# A nanobody interface on the bacterial UPF0235 protein D0433_08540

The nanobody covered a largely hydrophobic surface of the bacterial UPF0235 protein D0433_08540, where the end of a helix and the following loop lay beside several strand residues. Charged side chains bordered this patch.

Target sequence: MSGKYIAVYVHPRARQRRIALRGENRYEVWVPEAPADGAANKAVQRLLAEALTVAPSRLALIRGHTSRKKVFQLMSA

Starting nanobody: QVQLVETGGGLVQPGGSLRLSCTASGFTFSKRAMTWYRQAPGKQRELVAVINASARIENYTDSVRGRFTISRDNTKNMVYLQMNSLKPEDTAVYYCNVFDSDSWGQGTQVTVSS

Folding the sequences together gives this model.
């Protein structure tokens, strides 16, 4: 299996947008968006991409589409 | 090729401070996130801090939050780690890197002991 995996624990409906490092390739993320309709997932992807300075398209959500525990795969450039 | 040179390590007493520097080359520094890692004897290398290209987002592991500050100077291709309130458990070889790189410098030793 190629590519790096990044685990994210998500707090939807948060008062502010925030990201925190919790360990090697592990983050906690707060977004104001609701957990339904994919809005929170896109917001999480964009914030993570900004924090790591990678294009959002390099971050594929591969697990946890409807869960607070998500896994993104960092695709090769 | 990515090249990384870490400096600024040394021997310091608990509660002391050190500032680490890293000179980076072989990539477009201003467009990449930068990291600090550390490796204590007998342990795996662990991520300590990340700073994005614009320096707007800085992230730290819980063990160093509030004590360490990552920063960068995009005009000099340098990244820094200001370490305050140092503890014996901070003893390690410290490495900078560009995010998602397998290239490593020699690191700089930080020893916190009385």

Residues were numbered sequentially along each chain, without an antibody numbering scheme. In the starting design, CDR2 lay across target E50, A51 and T53 and reached the strand carrying I19 and L21. CDR1 and CDR3 converged on target L52, while the framework met target L21 and R22. All structures, and every gain, loss or tie reported here, were estimated by computation rather than measured. Each mutant was made from, and compared with, the best design so far, termed the baseline.

## The charged rim and the surface around target L52 and L21

D100I replaced a CDR3 aspartate that formed salt bridges with target K4 and R58 and rested against L74. According to the structural model, the change greatly decreased binding, and no reliable pose emerged. A branched hydrocarbon was probably ill suited to this positively charged rim.

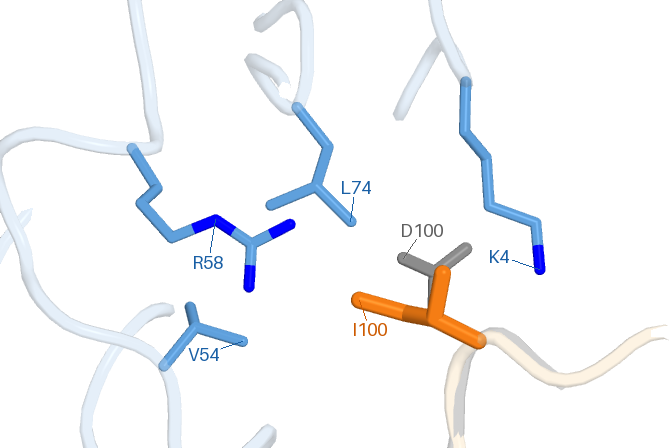
D100I beside target K4, V54, R58 and L74, with the old side chain gray, the new one orange and target residues blue. Only one of the repeated predictions is pictured each time, with dashes for its possible hydrogen bonds; the text goes by what most predictions agree on, which may be fewer bonds.

V50M lengthened a CDR2 valine that only grazed target L21, Y27, A51 and L52. The prediction amounted to an improvement, and this mutant became the baseline. M50 packed against target L52, although binder N59 lost contact with target I19. The flexible methionine plausibly spanned a gap that valine had left open.

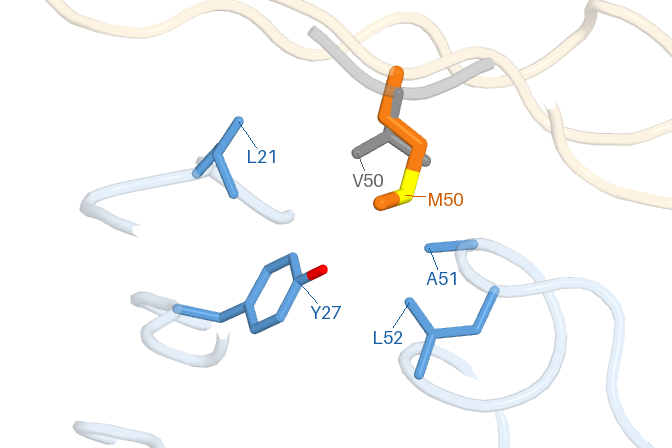
V50M among target L21, Y27, A51 and L52.

M50K substituted lysine for the methionine lying against target L52. For the binder in complex with the target, this was predicted to be a strongly affinity-reducing change. The nanobody could not be placed with confidence. Since the two side chains have similar reach, the likely cost was burying a charge.

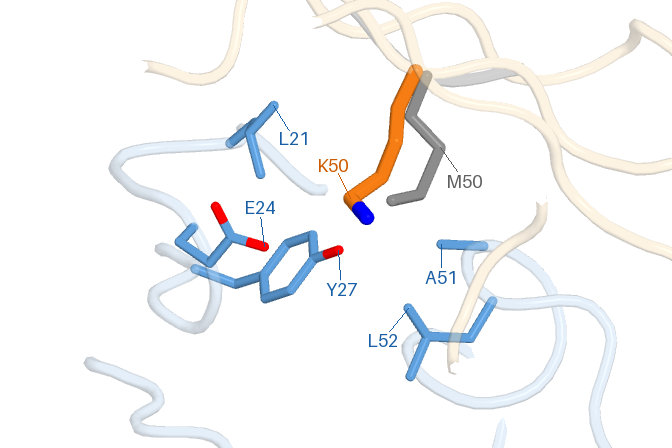
M50K with target L21, E24, Y27, A51 and L52.

A33G removed the CDR1 methyl group that touched target L52. Against the baseline, it likely tied on predicted binding, and alanine was retained. G33 only brushed target L52 and T53, while binder M50 gained contact with target Y27 and binder N59 with target A20. These additions may have offset a small loss.

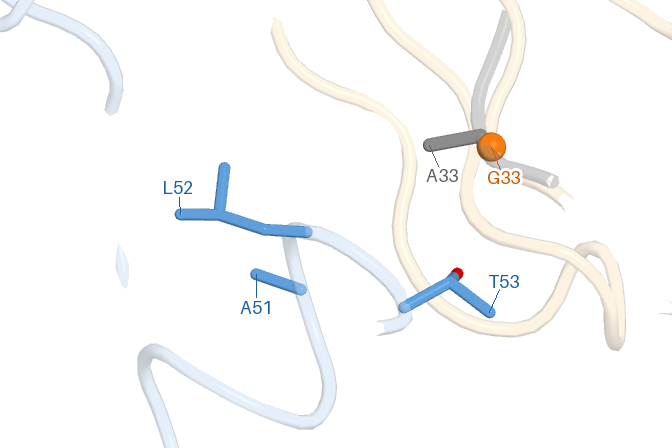
A33G near target A51, L52 and T53.

N59T altered a CDR2 asparagine that lay against target L21 and hydrogen-bonded to its backbone. The modelled interface was likely better than that of the baseline, and the change was carried forward with V50M. T59 gave up the hydrogen bond but packed against both target I19 and L21, and binder R65 no longer sat near the like-charged target R22. Compact nonpolar packing and reduced repulsion could each have contributed.

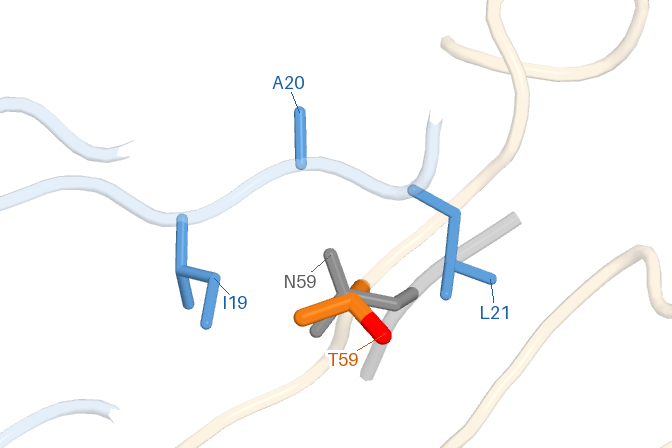
N59T alongside target I19, A20 and L21.

M50Y put an aromatic ring in place of the methionine contacting target L52. The computed result was a probable severe impairment, with no dependable pose. The space that accepted a flexible chain was perhaps too confined for a rigid ring.

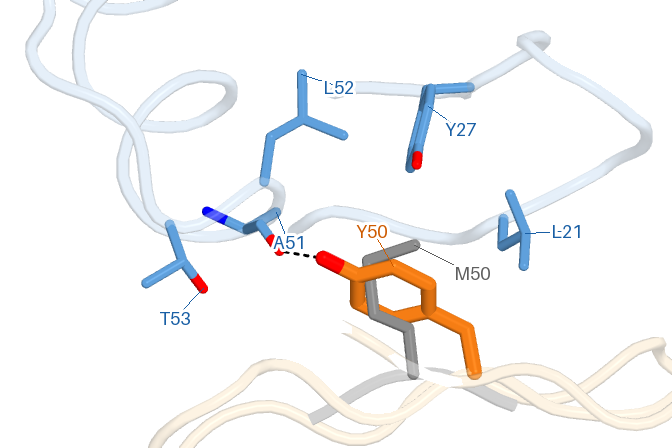
M50Y among target L21, Y27, A51, L52 and T53.

## The loop at target T53 and the charged rim

A53P changed a CDR2 alanine that touched target T53 and bonded to it through the binder's backbone. According to the model, binding fell sharply, and the arrangement of the complex was uncertain. Proline lacks an amide hydrogen and restricts the backbone, so it may have disrupted that hydrogen bond or the turn supporting it.

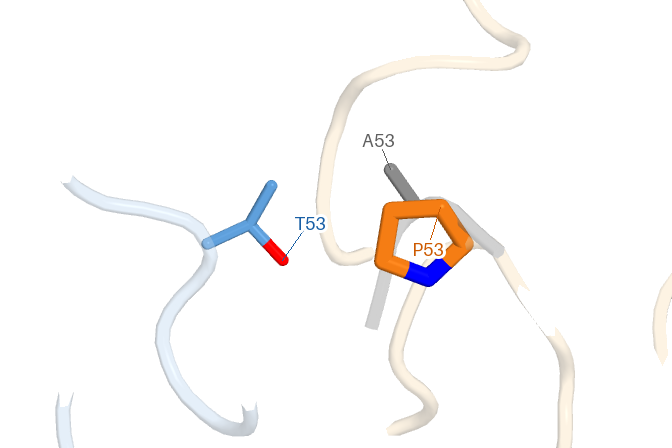
A53P next to target T53.

D100G removed the CDR3 aspartate side chain, whose only contact in this baseline was a salt bridge with target K4. In sum, the change was predicted to be neutral, and it was not adopted. G100 made no persistent contact. The aspartate thus seemed dispensable, suggesting that D100I had suffered mainly from the isoleucine it introduced.

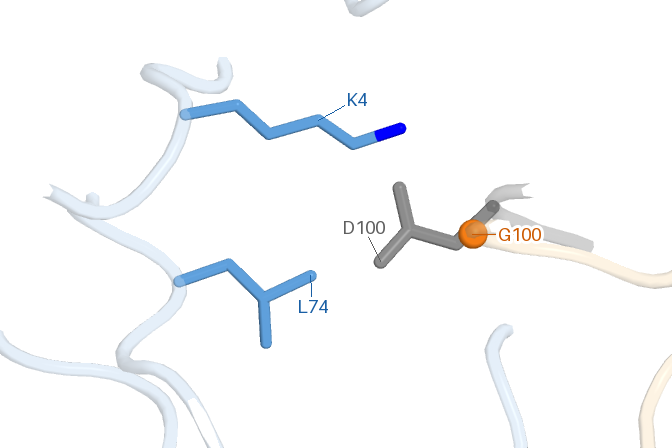
D100G near target K4 and L74.

## The helix face and its flanking strands

I57P replaced the CDR2 isoleucine resting on target helix residues E50 and A51. In the modelled complex, this change greatly reduced affinity. No trustworthy pose was obtained, but proline could have both removed packing and distorted the CDR2 backbone.

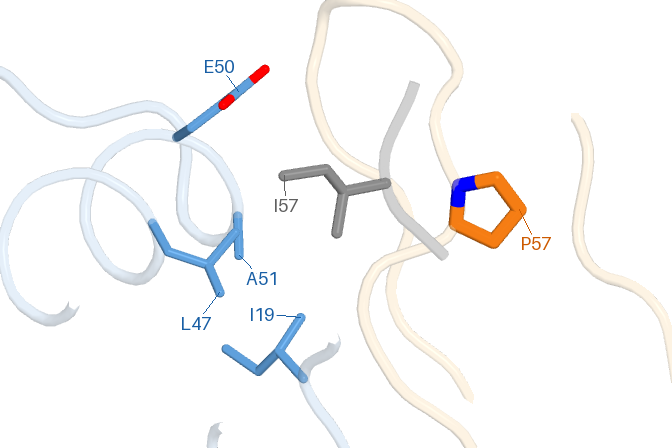
I57P laid onto the earlier design's pose, with target I19, L47, E50 and A51.

F99E introduced a carboxylate where the CDR3 phenylalanine packed against target L52, V54 and L74. Against the baseline, it likely lost heavily on predicted binding. The mutant found no convincing placement, presumably because these three nonpolar residues offered nothing to stabilize a charge.

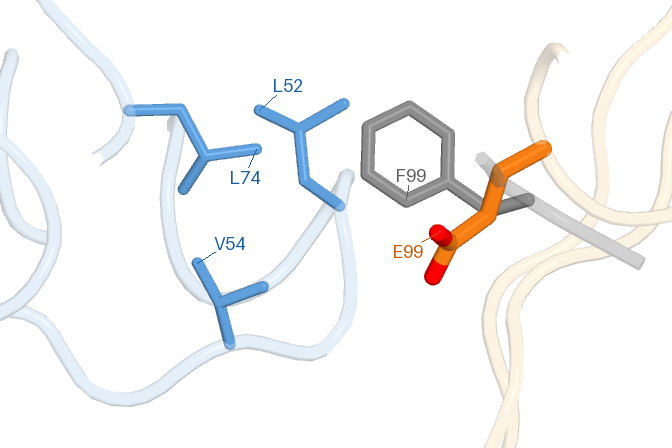
F99E facing target L52, V54 and L74.

I57H exchanged the isoleucine on target E50 and A51 for a polar ring. The computed interface was likely far worse than that of the baseline. H57 kept both contacts and added a hydrogen bond to E50, but binder R56 lost its salt bridge to that glutamate. Binder T59 also left target L21, and binder R65 again approached target R22. The new bond apparently did not repay these disturbances.

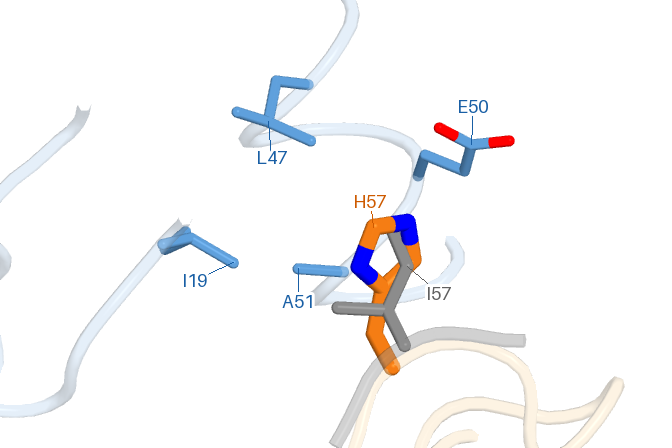
I57H beside target I19, L47, E50 and A51.

F99D placed a short acidic side chain where phenylalanine covered target L52, V54 and L74. A large impairment was the probable outcome in the model, which gave no reliable pose. As with glutamate, lost packing and an unpaired charge were plausible causes.

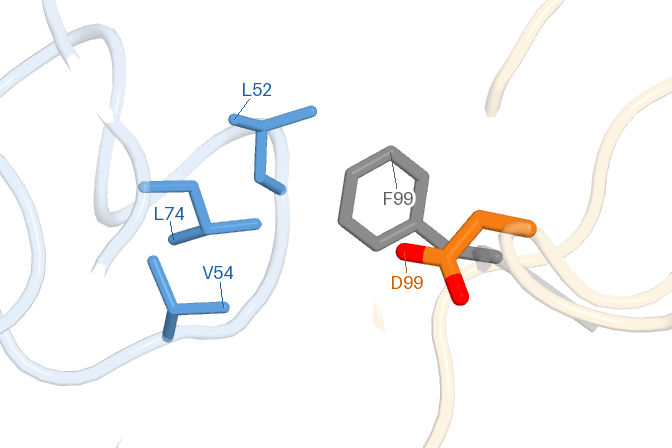
F99D facing target L52, V54 and L74.

I57K substituted lysine for the isoleucine lying across target E50 and A51. The structural model indicated much weaker binding and left the pose unresolved. Although lysine could in principle pair with target E50, the three substitutions together suggested that this position favored a branched aliphatic side chain.

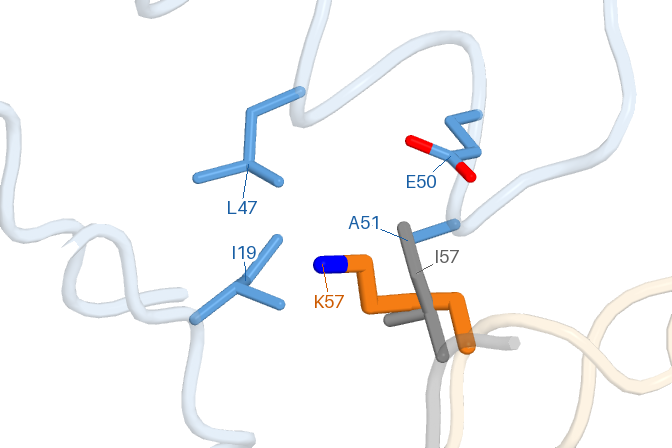
I57K beside target I19, L47, E50 and A51.

T59K replaced the threonine packed against target I19 and L21. The prediction amounted to a major setback, with no confidently placed complex. A long, charged side chain probably fitted poorly against this nonpolar stretch of strand.

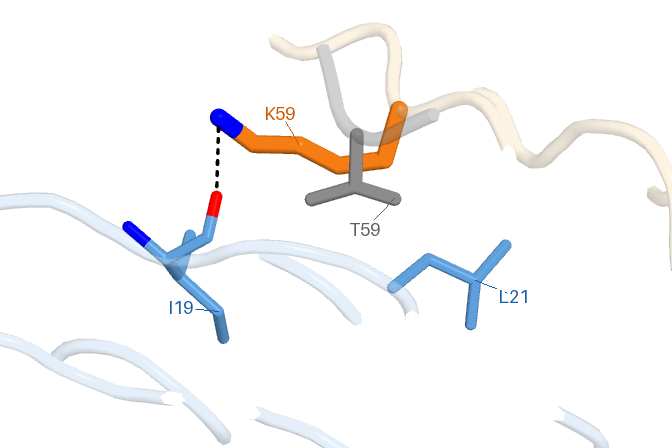
T59K alongside target I19 and L21.

F99G deleted the ring that contacted target L52, V54 and L74. In the complex, this was computed to be a strongly affinity-reducing change. G99 held no stable contact, and although binder M50 reached target Y27, binder A33 parted from target L52, binder T61 parted from target L21, and binder Y37 lost its hydrogen bond to target E24. The ring therefore appeared to help seat the whole nanobody.

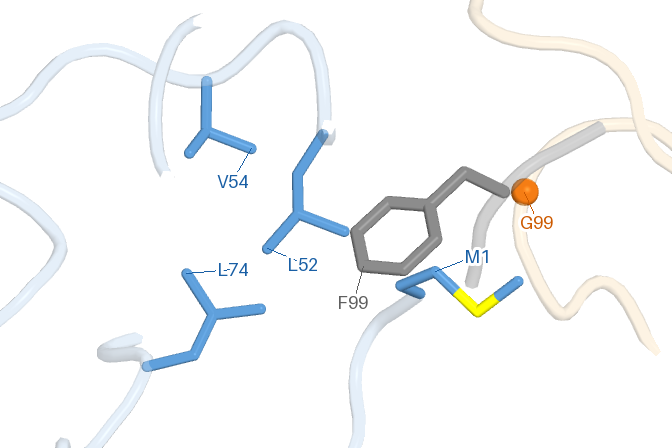
F99G with target M1, L52, V54 and L74.

F99M exchanged the same ring, on target L52, V54 and L74, for a flexible hydrophobic chain. Against the baseline, it likely lost on predicted binding, though less severely than the other changes here. M99 retained only target L52, binder A33 lost that residue, and binder M50 gained target Y27. Methionine seemed to supply suitable chemistry without enough breadth.

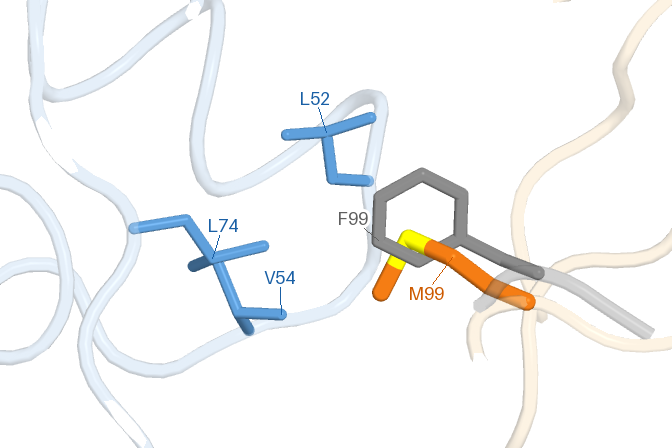
F99M facing target L52, V54 and L74.

T59Y enlarged the threonine resting on target I19 and L21. The predicted interface was likely much worse than that of the baseline. Y59 touched target I19, A20, L21 and A51, but binder N52 lost its packing on A51, and the bonds from binder Y37 and R56 to target E24 and E50, respectively, disappeared. The ring may have won its contacts by displacing other parts of the interface.

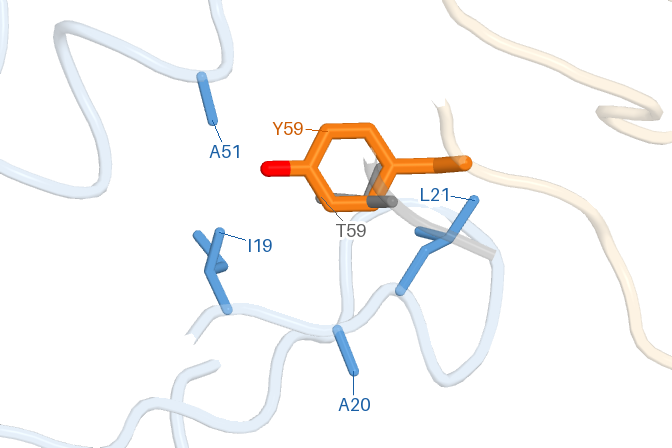
T59Y among target I19, A20, L21 and A51.

## Polar contacts at the rim and the helix end

D100E added one methylene to the CDR3 aspartate paired with target K4. The model indicated a probable improvement, and this mutant became the baseline. E100 formed a salt bridge with target R58 instead and packed against target L74. The extra reach plausibly let it combine charge pairing with nonpolar contact, which neither glycine nor isoleucine could do.

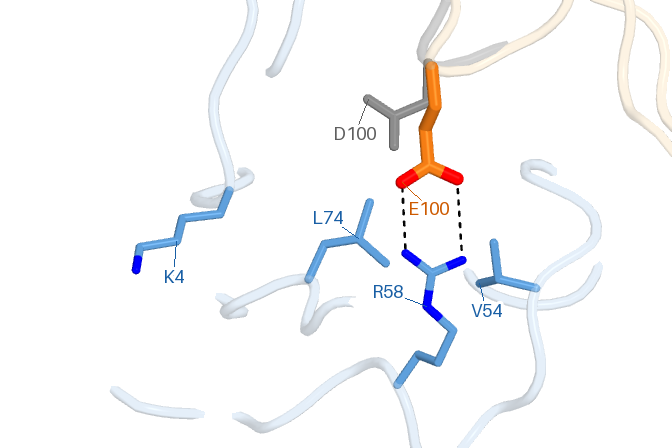
D100E beside target K4, V54, R58 and L74.

N52R replaced a CDR2 asparagine that hydrogen-bonded to the backbone of target E50 and touched A51. According to the structural model, the change greatly decreased binding, and no credible pose resulted. Arginine was probably too long to reproduce this close approach to the helix end.

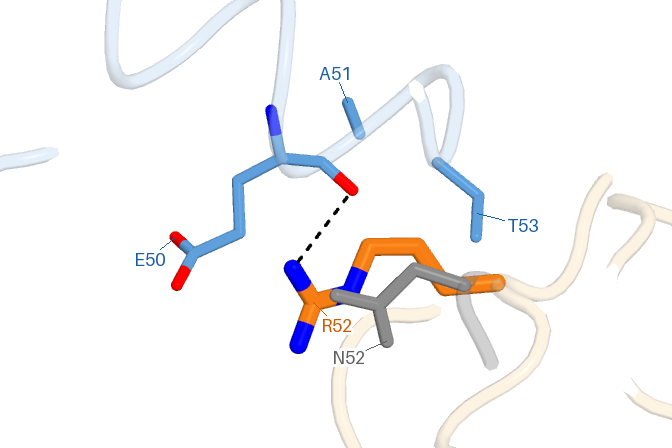
N52R near target E50, A51 and T53.

## The interface as a whole

The best design combined V50M, N59T and D100E. It was predicted to bind far better than the starting nanobody, and its interface was modelled with confidence.

Final nanobody: QVQLVETGGGLVQPGGSLRLSCTASGFTFSKRAMTWYRQAPGKQRELVAMINASARIETYTDSVRGRFTISRDNTKNMVYLQMNSLKPEDTAVYYCNVFESDSWGQGTQVTVSS

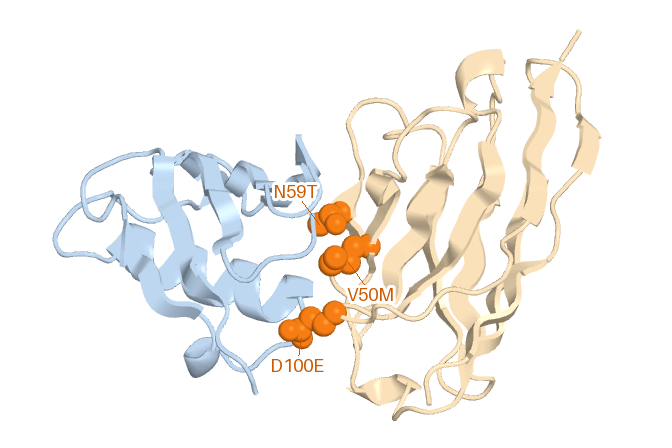
The final complex, with the target pale blue, the binder pale orange and the side chains changed by V50M, N59T and D100E as orange spheres.

The predictions favored a closely fitted hydrophobic center. This meant a broad aromatic ring at binder position 99 over target L52, V54 and L74, a flexible nonpolar chain at 50 against target L52, and isoleucine at 57 on the target helix. Compact residues were preferred nearby: threonine at 59 on target I19, asparagine at 52 bonded to the helix backbone, and alanine at 53 with its backbone bonded to target T53. At the rim, glutamate at binder position 100 did best, reaching target R58 and L74, although glycine was tolerated there and at 33.

The predictions disfavored charges at binder positions 50, 57, 59 and 99, proline at 53 or 57, tyrosine at 50 or 59, arginine at 52, isoleucine at 100 and removal of the ring at 99. They also disfavored changes such as I57H and T59Y, which added local contacts while existing ones, including the salt bridge between binder R56 and target E50, were lost.